# Mutating a minibinder against ribosomal protein uS9

The binder covered a mostly helical surface of bacterial uS9, a protein of the small ribosomal subunit. There, a patch of leucine and alanine lay among charged side chains, many of them basic, with histidine-bearing loops on either side. The binder was a 63-residue miniprotein with three helices.

Target sequence: MSRIYATGKRKTAVAKVWLTKGSGKITVNGMSLDEWLGGHEALKLRVRLPLALTKMSESVDVVATTLGGGYSAQADALKHGISKALCAMDDNLRSVLKPHGLLTRDARVVERKKYGKHKARRSPQFSKR

Starting binder: EEHMSPEELGEEILRRLVEIAARDPALFQRFDDAIERIIDNIDDDDEQFRLVLRAYRRFVREN

Co-folded model of the target and the binder:
């Protein structure tokens, strides 16, 4: 199995994900999952979810980089990226991942671009339109 | 309980989620959404996981 690359996104967070044949090692930003997320057990659960659903937890290694947003957004971006990479590796896994909303990012991305949010002006500053 | 660590509870929740996902995708999605809301609103590690456990137990009881 060659290296499979995908990206995941959640809010402003982006995850770049590489899957390779392996033993279930997850490395994020040069750290193990435990080092990266510390005591955030709920976030670790979310990162591992696509691997568990597809029964690939011990068959692949994950190497990822994340940036943007906070840890929760980055963990969800990583979850999304892992899901897309699994589908790229084996399209049969799509039937497992798609019904659970792990692949819906594309439709949401389009609608989020429509919602383009700039939280610039909380106080009413007089702007000359 | 006194003999399950947070890590062991996390593993159990993950395993149960896999079972629910195969049986009832709509229930899985409701649970996943509940976890997402908890994570988005709670930063404290212990409180966050405690609320996730409560949601898990509620969803298991309903099924």
């Amino acid at each position: 199995m060659s290296r499979i690359y995908a990206t995941g996104k959640r809010k402003t967070a982006v995850a770049k994900v590489w899957l390779t044949k392996g033993s279930g090692k997850i490395t994020v930003n040069g750290m193990s999952l435990d080092e990266w997320l510390g005591g955030h057990e709920a976030l670790k659960l979310r990162v591992r979810l696509p691997l568990a659903l597809t029964k690939m937890s011990e068959s692949v290694d994950v190497v990822a980089t994340t940036l943007g947003g906070g840890y929760s957004a980055q963990a969800d971006a990583l979850k999304h990226g892992i899901s897309k990479a699994l589908c790229a590796m084996d399209d049969n896994l799509r039937s497992v991942l798609k019904p659970h909303g792990l692949l819906t990012r594309d439709a949401r991305v389009v609608e989020r671009k429509k919602y383009g949010k700039h939280k610039a002006r909380r106080s009413p500053q007089f702007s000359k339109r | 309980e006194e003999h399950m660590s947070p890590e062991e509870l996390g593993e159990e929740i993950l395993r149960r989620l896999v079972e629910i996902a195969a049986r009832d995708p709509a229930l899985f999605q409701r649970f996943d959404d509940a976890i997402e809301r908890i994570i988005d609103n709670i930063d404290d590690d212990d409180e966050q996981f405690r609320l996730v456990l409560r949601a898990y137990r509620r969803f298991v009881r309903e099924n």

All structures and outcomes described here were predicted by computation, and none was checked by experiment. Each design was made from the best design so far and compared with it.

## Design 1: G10A

Gly10, in the binder's first helix, lightly brushed target Leu45. Replacing it with alanine was predicted to be helpful, and G10A was carried forward. Ala10 grazed target Glu41 and Leu45, and the backbone of binder Ile39 gained a hydrogen bond to target Ser72. With so little new contact at the site, the benefit may have come from alanine steadying the helix.

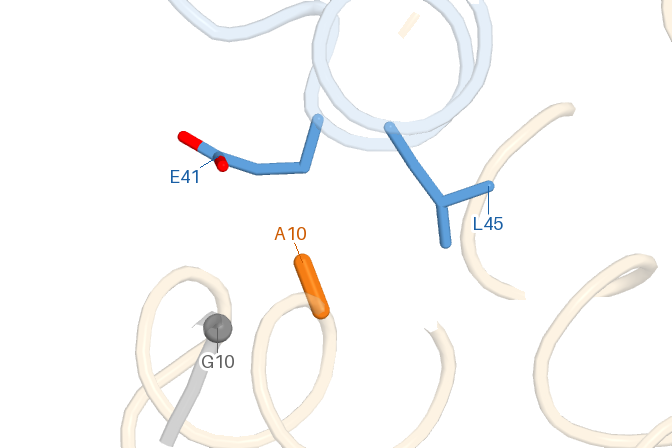
G10A beside target Glu41 and Leu45, with the old residue in gray, the new one in orange and target residues in blue. In every panel, a dashed line is a polar contact in that particular model; a bond that most other predictions lack is treated as absent in the text.

## Design 2: P25V

Binder Pro25, in the second helix, rested against target His100. The design with valine here ranked worse. Val25 reached target Pro99 as well as His100, but binder Leu17 left target Leu49 and the Ile39 hydrogen bond disappeared. Proline's rigidity may have helped to position the helices.

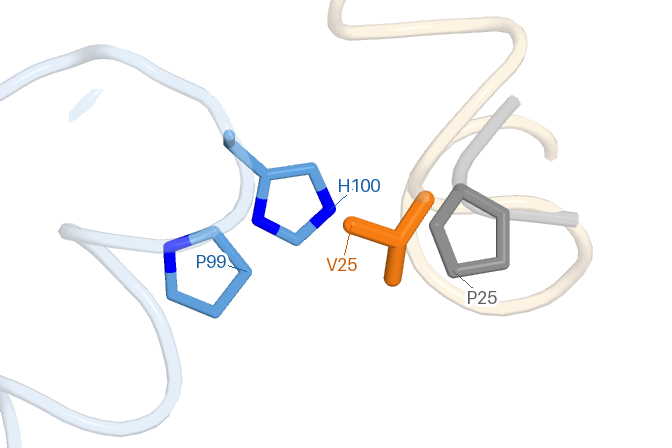
P25V with target Pro99 and His100.

## Design 3: E36D

Glu36, in the binder's second helix, formed a salt bridge with target Arg10 while lying near the like-charged target Asp76. Shortening it to aspartate gave a poorer predicted binder. Asp36 paired with target Arg46 instead and remained near Asp76, and binder Ile39 lost its hydrogen bond. Glutamate's length probably let it reach Arg10 without disturbing the helix's position.

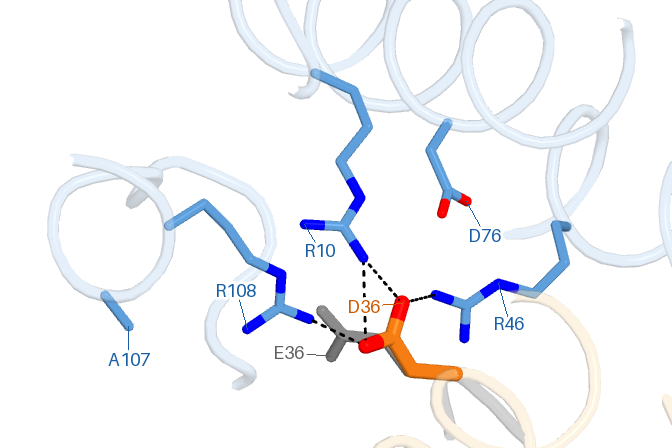
E36D among target Arg10, Arg46 and Asp76.

## Design 4: F49M

Phe49, in the binder's third helix, lay against target Glu41 and Ala42. Methionine in its place was predicted to be harmful. Met49 turned to target Gly39 and His40. Contacts appeared elsewhere, but binder Ile39 lost its contact with target Leu43 and its bond to Ser72. A flexible chain may have braced this surface less well than a flat ring.

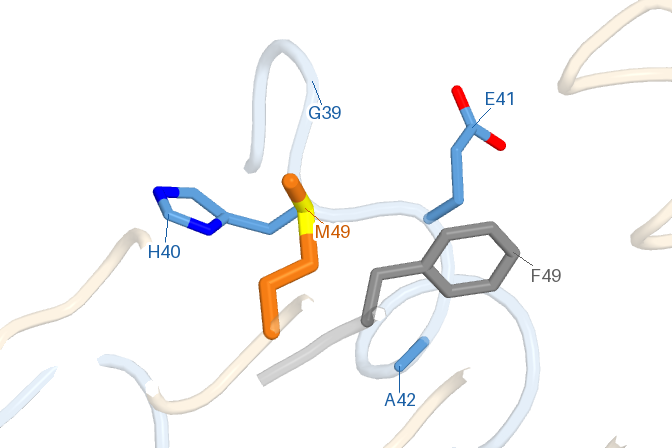
F49M with target Gly39, His40, Glu41 and Ala42.

## Design 5: E36D and D43E

Binder Glu36, the partner of target Arg10, was shortened, while binder Asp43, a loop residue skimming target His40, was lengthened. Together the mutations ranked worse. Asp36 again switched to target Arg46, and Glu43 found no lasting contact. The result resembled E36D alone, so D43E evidently offered no rescue.

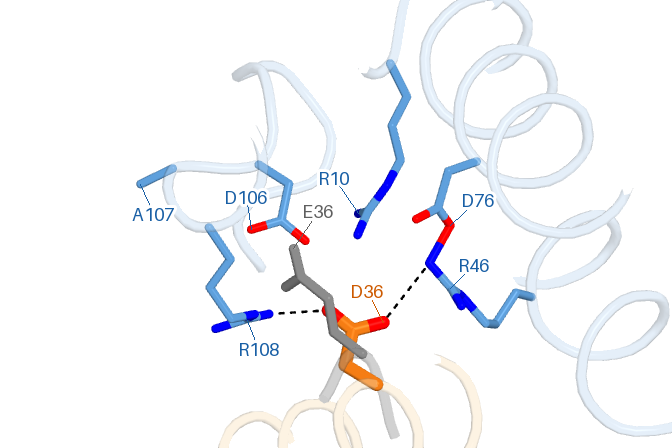
E36D in the double mutant, near target Arg10, Arg46 and Asp76.

## Design 6: A21R

Ala21, in the binder's first helix, sat against target His100. With arginine there, the design ranked far worse. The binder could not be placed reliably on the target, so its contacts could not be interpreted. One possibility is that the long, charged side chain did not fit a space suited to a methyl group.

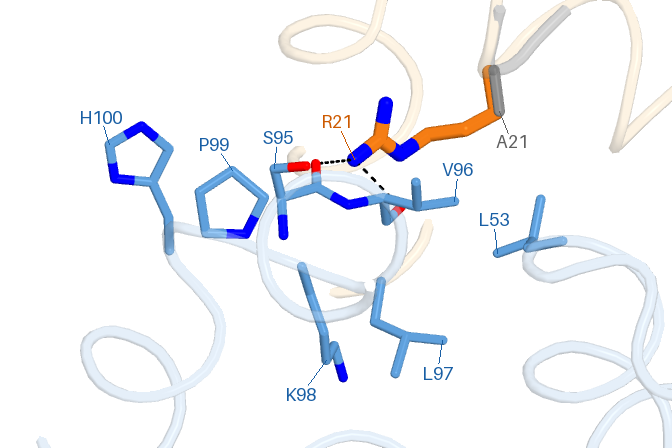
A21R with target Leu53 and the stretch from Ser95 to His100.

## Design 7: F49I

Binder Phe49, whose ring covered target Glu41 and Ala42, became isoleucine. This was a poorer predicted binder. Ile49 retained only Ala42, and binder Ile39 lost its hydrogen bond. Together with the methionine result, this suggested that the ring's shape mattered beyond its hydrophobicity.

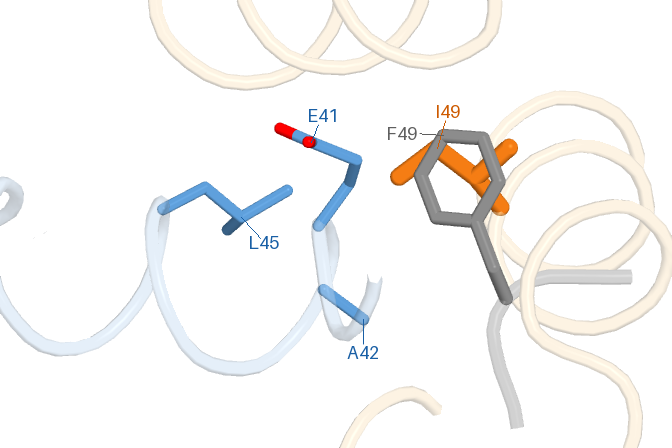
F49I beside target Glu41, Ala42 and Leu45.

## Design 8: A10E and E36D

Binder Ala10 had grazed target Glu41 and Leu45, and binder Glu36 had paired with target Arg10. Changing them to glutamate and aspartate was predicted to be harmful. Glu10 formed salt bridges with target Lys44 and Arg48, and Asp36 with target Arg10 and Arg46. However, the binder shifted, and its Leu17 and Ile39 came away from target Leu49 and Leu43, respectively. The added charge pairs perhaps failed to offset the lost hydrophobic contact, though the effect of A10E was not isolated.

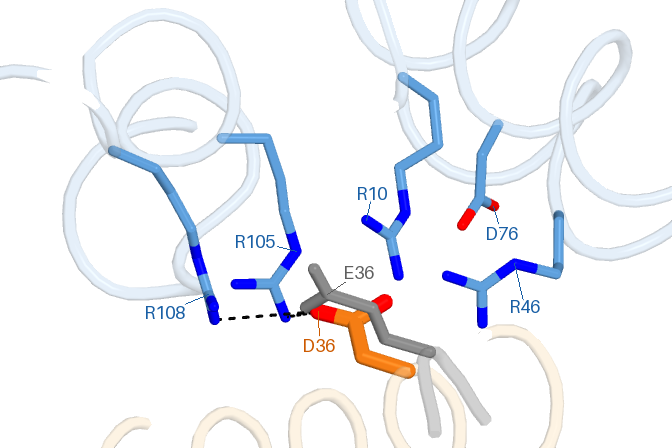
E36D near target Arg10, Arg46 and Asp76, with the old binder superimposed on the new pose.

## Design 9: E7A

Glu7, in the binder's first helix, held its negative charge close to target Glu41. The alanine version ranked better, and E7A joined G10A in the best design so far. Ala7 made only faint contact with Glu41, and other contacts were unchanged. Relief of charge repulsion was the likely explanation.

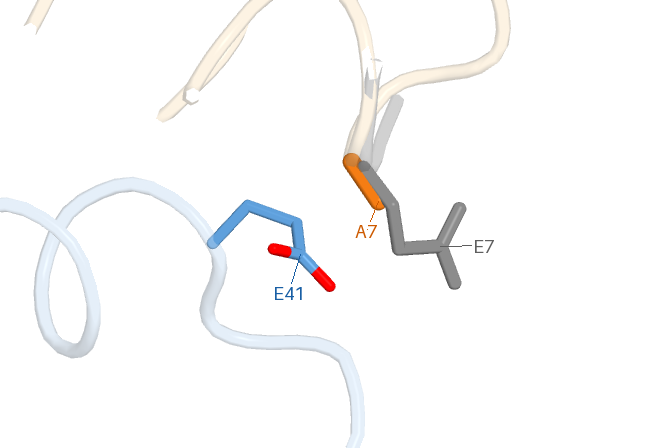
E7A opposite target Glu41.

## Design 10: A21D and E36T

Binder Ala21 touched target His100 and hydrogen-bonded to it through the binder backbone, while binder Glu36 bridged to target Arg10. Introducing aspartate and threonine produced a much poorer predicted binder. Asp21 contacted target Leu53 and His100, hydrogen-bonding to the latter, but Thr36 merely brushed target Arg10, Arg46 and Arg105. Losing the salt bridge, placing a charge beside a leucine, or both could have been responsible.

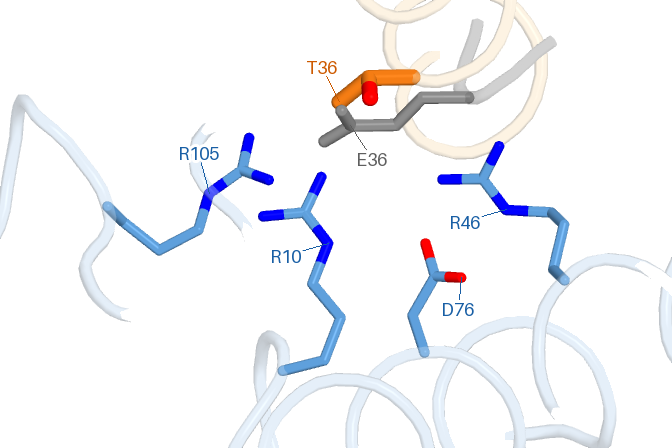
E36T among target Arg10, Arg46, Asp76 and Arg105.

## Design 11: D32N

Asp32, in the binder's second helix, formed a salt bridge with target Arg46. Its neutral counterpart, asparagine, was predicted to be harmful. Asn32 only skimmed target Leu49, while binder Glu36 left target Arg10 for Arg46 and Lys79. The rearrangement suggested that this basic patch needed both acids.

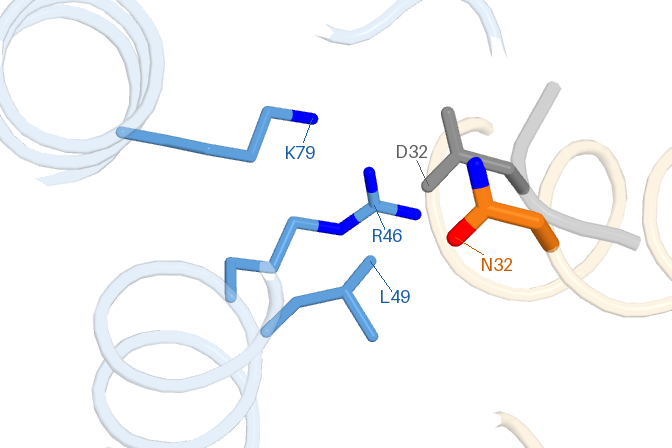
D32N with target Arg46, Leu49 and Lys79.

## Design 12: A21K

Lysine replaced binder Ala21, which had nestled against target His100 with a backbone hydrogen bond. The design ranked worse. Lys21 lay on target Leu53 and bonded to the backbone of target Val96, but gave up the His100 contacts. A long side chain probably prevented the close approach that alanine allowed.

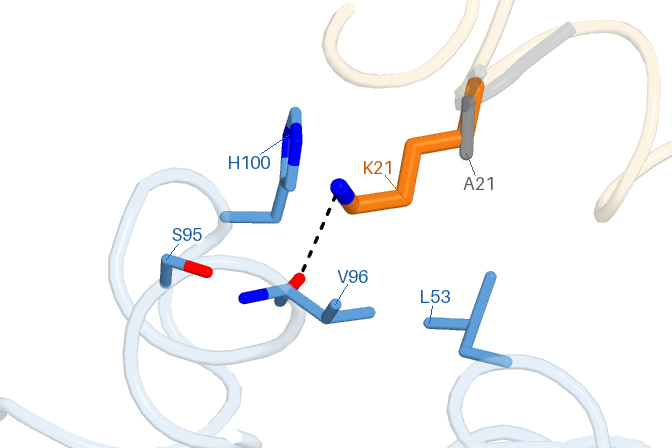
A21K with target Leu53, Ser95, Val96 and His100.

## Design 13: V18K

Val18, in the binder's first helix, covered target Ala52 and Leu53. Lysine here was predicted to be very harmful. It touched the same residues, but farther away binder Asp40 lost its salt bridge to target Lys11, and binder Ile39 lost interactions with target Leu43 and Ser72. The likely cost was holding a charge against a nonpolar patch.

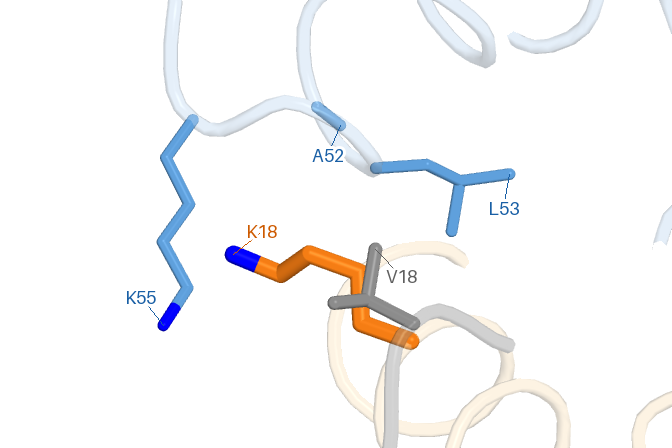
V18K beside target Ala52, Leu53 and Lys55.

## Design 14: A22S

Ala22, in the binder's first helix, had no persistent contact with the target. Serine was predicted to be harmless, but brought no gain and was not kept. Ser22 also stayed clear of the target, which probably explained the tolerance.

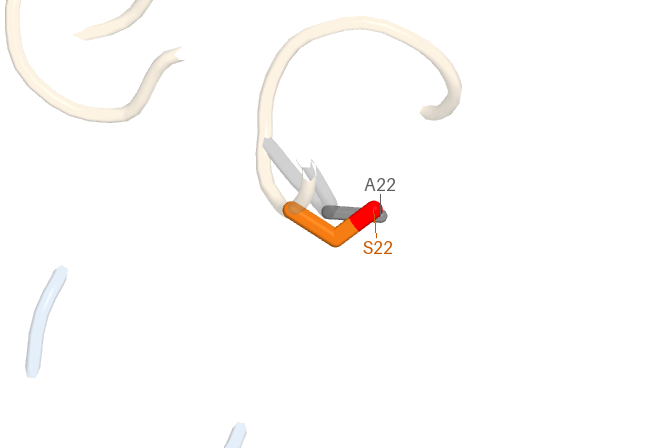
A22S, with no target residue near enough to be shown.

## Design 15: A21T and P25H

Binder Ala21 sat against target His100, and binder Pro25 now lightly touched target Pro99 and His100. With threonine and histidine in their places, the design ranked far worse. Thr21 kept the backbone bond to His100 and added target Leu53, while His25 pressed against Pro99 and hydrogen-bonded to His100. Although binder Ile39 lost its hydrogen bond, the contacts did not readily explain so large a drop. Either mutation might have crowded the target loop.

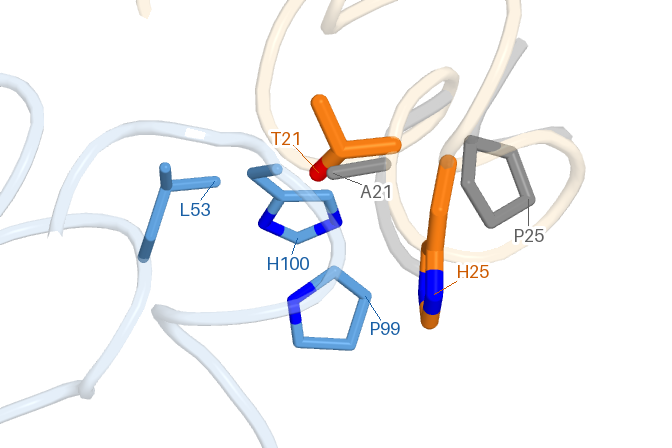
A21T and P25H around target Leu53, Pro99 and His100.

## Design 16: Q29R and D45P

Gln29, in the binder's second helix, skimmed target Pro99, His100 and Gly101. Binder Asp45, at the start of the third helix, lay on target Gly39 and His40. Substituting arginine and proline gave a better predicted binder, and both were carried forward. Arg29 hydrogen-bonded to the backbone of Pro99, and Pro45 kept the His40 contact. The gain could have come from the new bond, a stiffer start to the helix, or both.

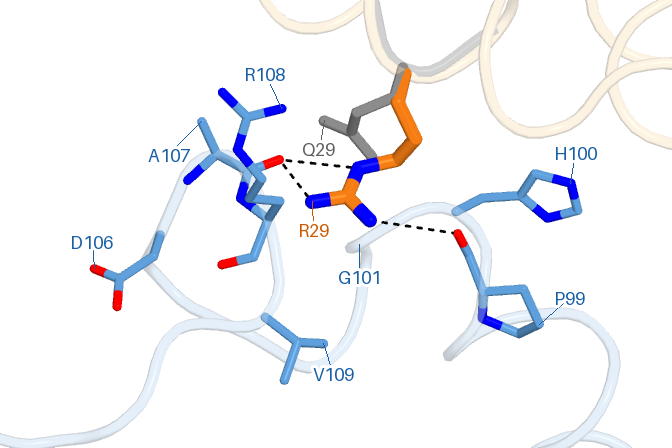
Q29R near target Pro99, His100 and Gly101.

## Design 17: P6A and A10R

In the binder's first helix, Pro6 grazed target Glu41, and Ala10 grazed target Glu41 and Leu45. Changing them to alanine and arginine left the ranking about the same, and neither was kept. Ala6 settled against Glu41. Arg10 formed a salt bridge with Glu41 and lay along target Lys44 and Leu45, but approached the positive charges of target Lys44 and Arg48. Attraction and repulsion may have cancelled.

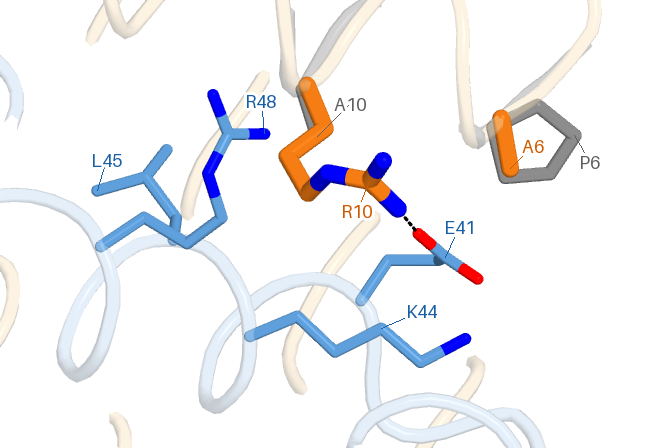
P6A and A10R with target Glu41, Lys44, Leu45 and Arg48.

## Design 18: P25V and D32N

Binder Pro25 brushed target His100, and binder Asp32 paired with target Arg46 and Lys79. The combination of valine and asparagine ranked worse, as each had alone. Val25 rested on target Pro99 and His100, but Asn32 kept only glancing contacts with target Arg46, Leu49 and Lys79. Closer contact with the loop apparently did not replace the salt bridges.

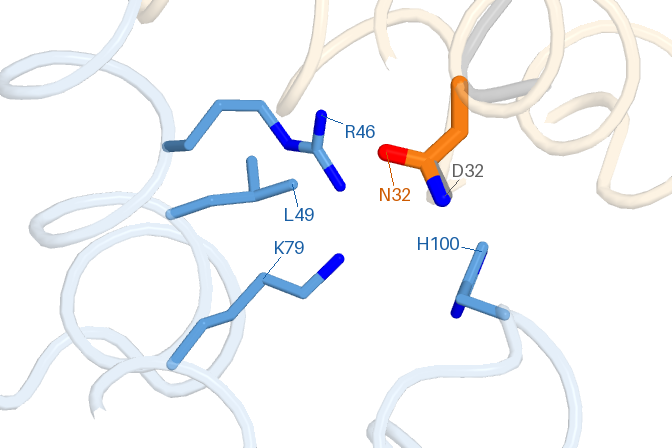
D32N in the double mutant, with target Arg46, Leu49, Lys79 and His100.

## The design with E7A, G10A, Q29R and D45P

Design 16 was the best overall. It ranked far better than the starting binder, and its interface was predicted with confidence.

Final sequence: EEHMSPAELAEEILRRLVEIAARDPALFRRFDDAIERIIDNIDDPDEQFRLVLRAYRRFVREN

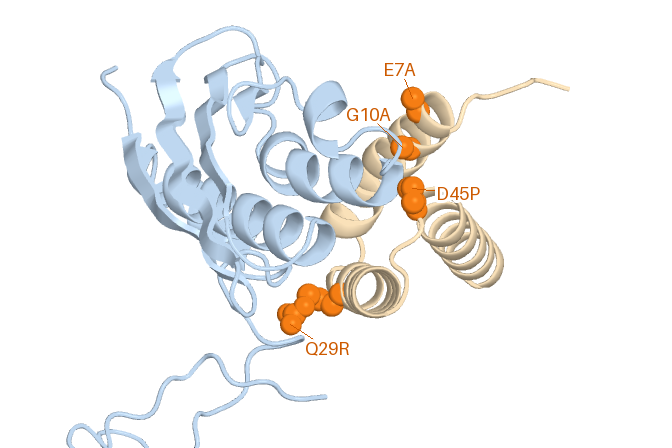
The final complex, with the target in pale blue, the binder in pale orange and the side chains from E7A, G10A, Q29R and D45P as orange spheres.

## What this target wants from a binder

The predictions favored a nonpolar center, with binder Ile13, Leu14, Val18 and Phe28 covering target Leu45, Leu49, Ala52 and Leu53. Around it, acidic binder residues met the target's basic ones: Glu11 with Arg48, Asp32 with Arg46 and Lys79, Glu36 with Arg10, and Asp40 with Arg10 and Lys11. Single mutations supported a nonpolar side chain at binder position 18, a negative charge at 32, glutamate's reach at 36 and an aromatic ring at 49. Binder Ile39 was never mutated, but most poorer designs lost its backbone bond to target Ser72.

At the binder's edges, the predictions favored a small alanine at 21, proline at 25, alanine over glutamate at 7, alanine over glycine at 10, and Arg29 together with Pro45. They disfavored an acid facing target Glu41, a charge on the nonpolar patch and bulk at binder position 21. Extra contacts alone were a poor guide, since several designs gained salt bridges or hydrogen bonds and still ranked worse.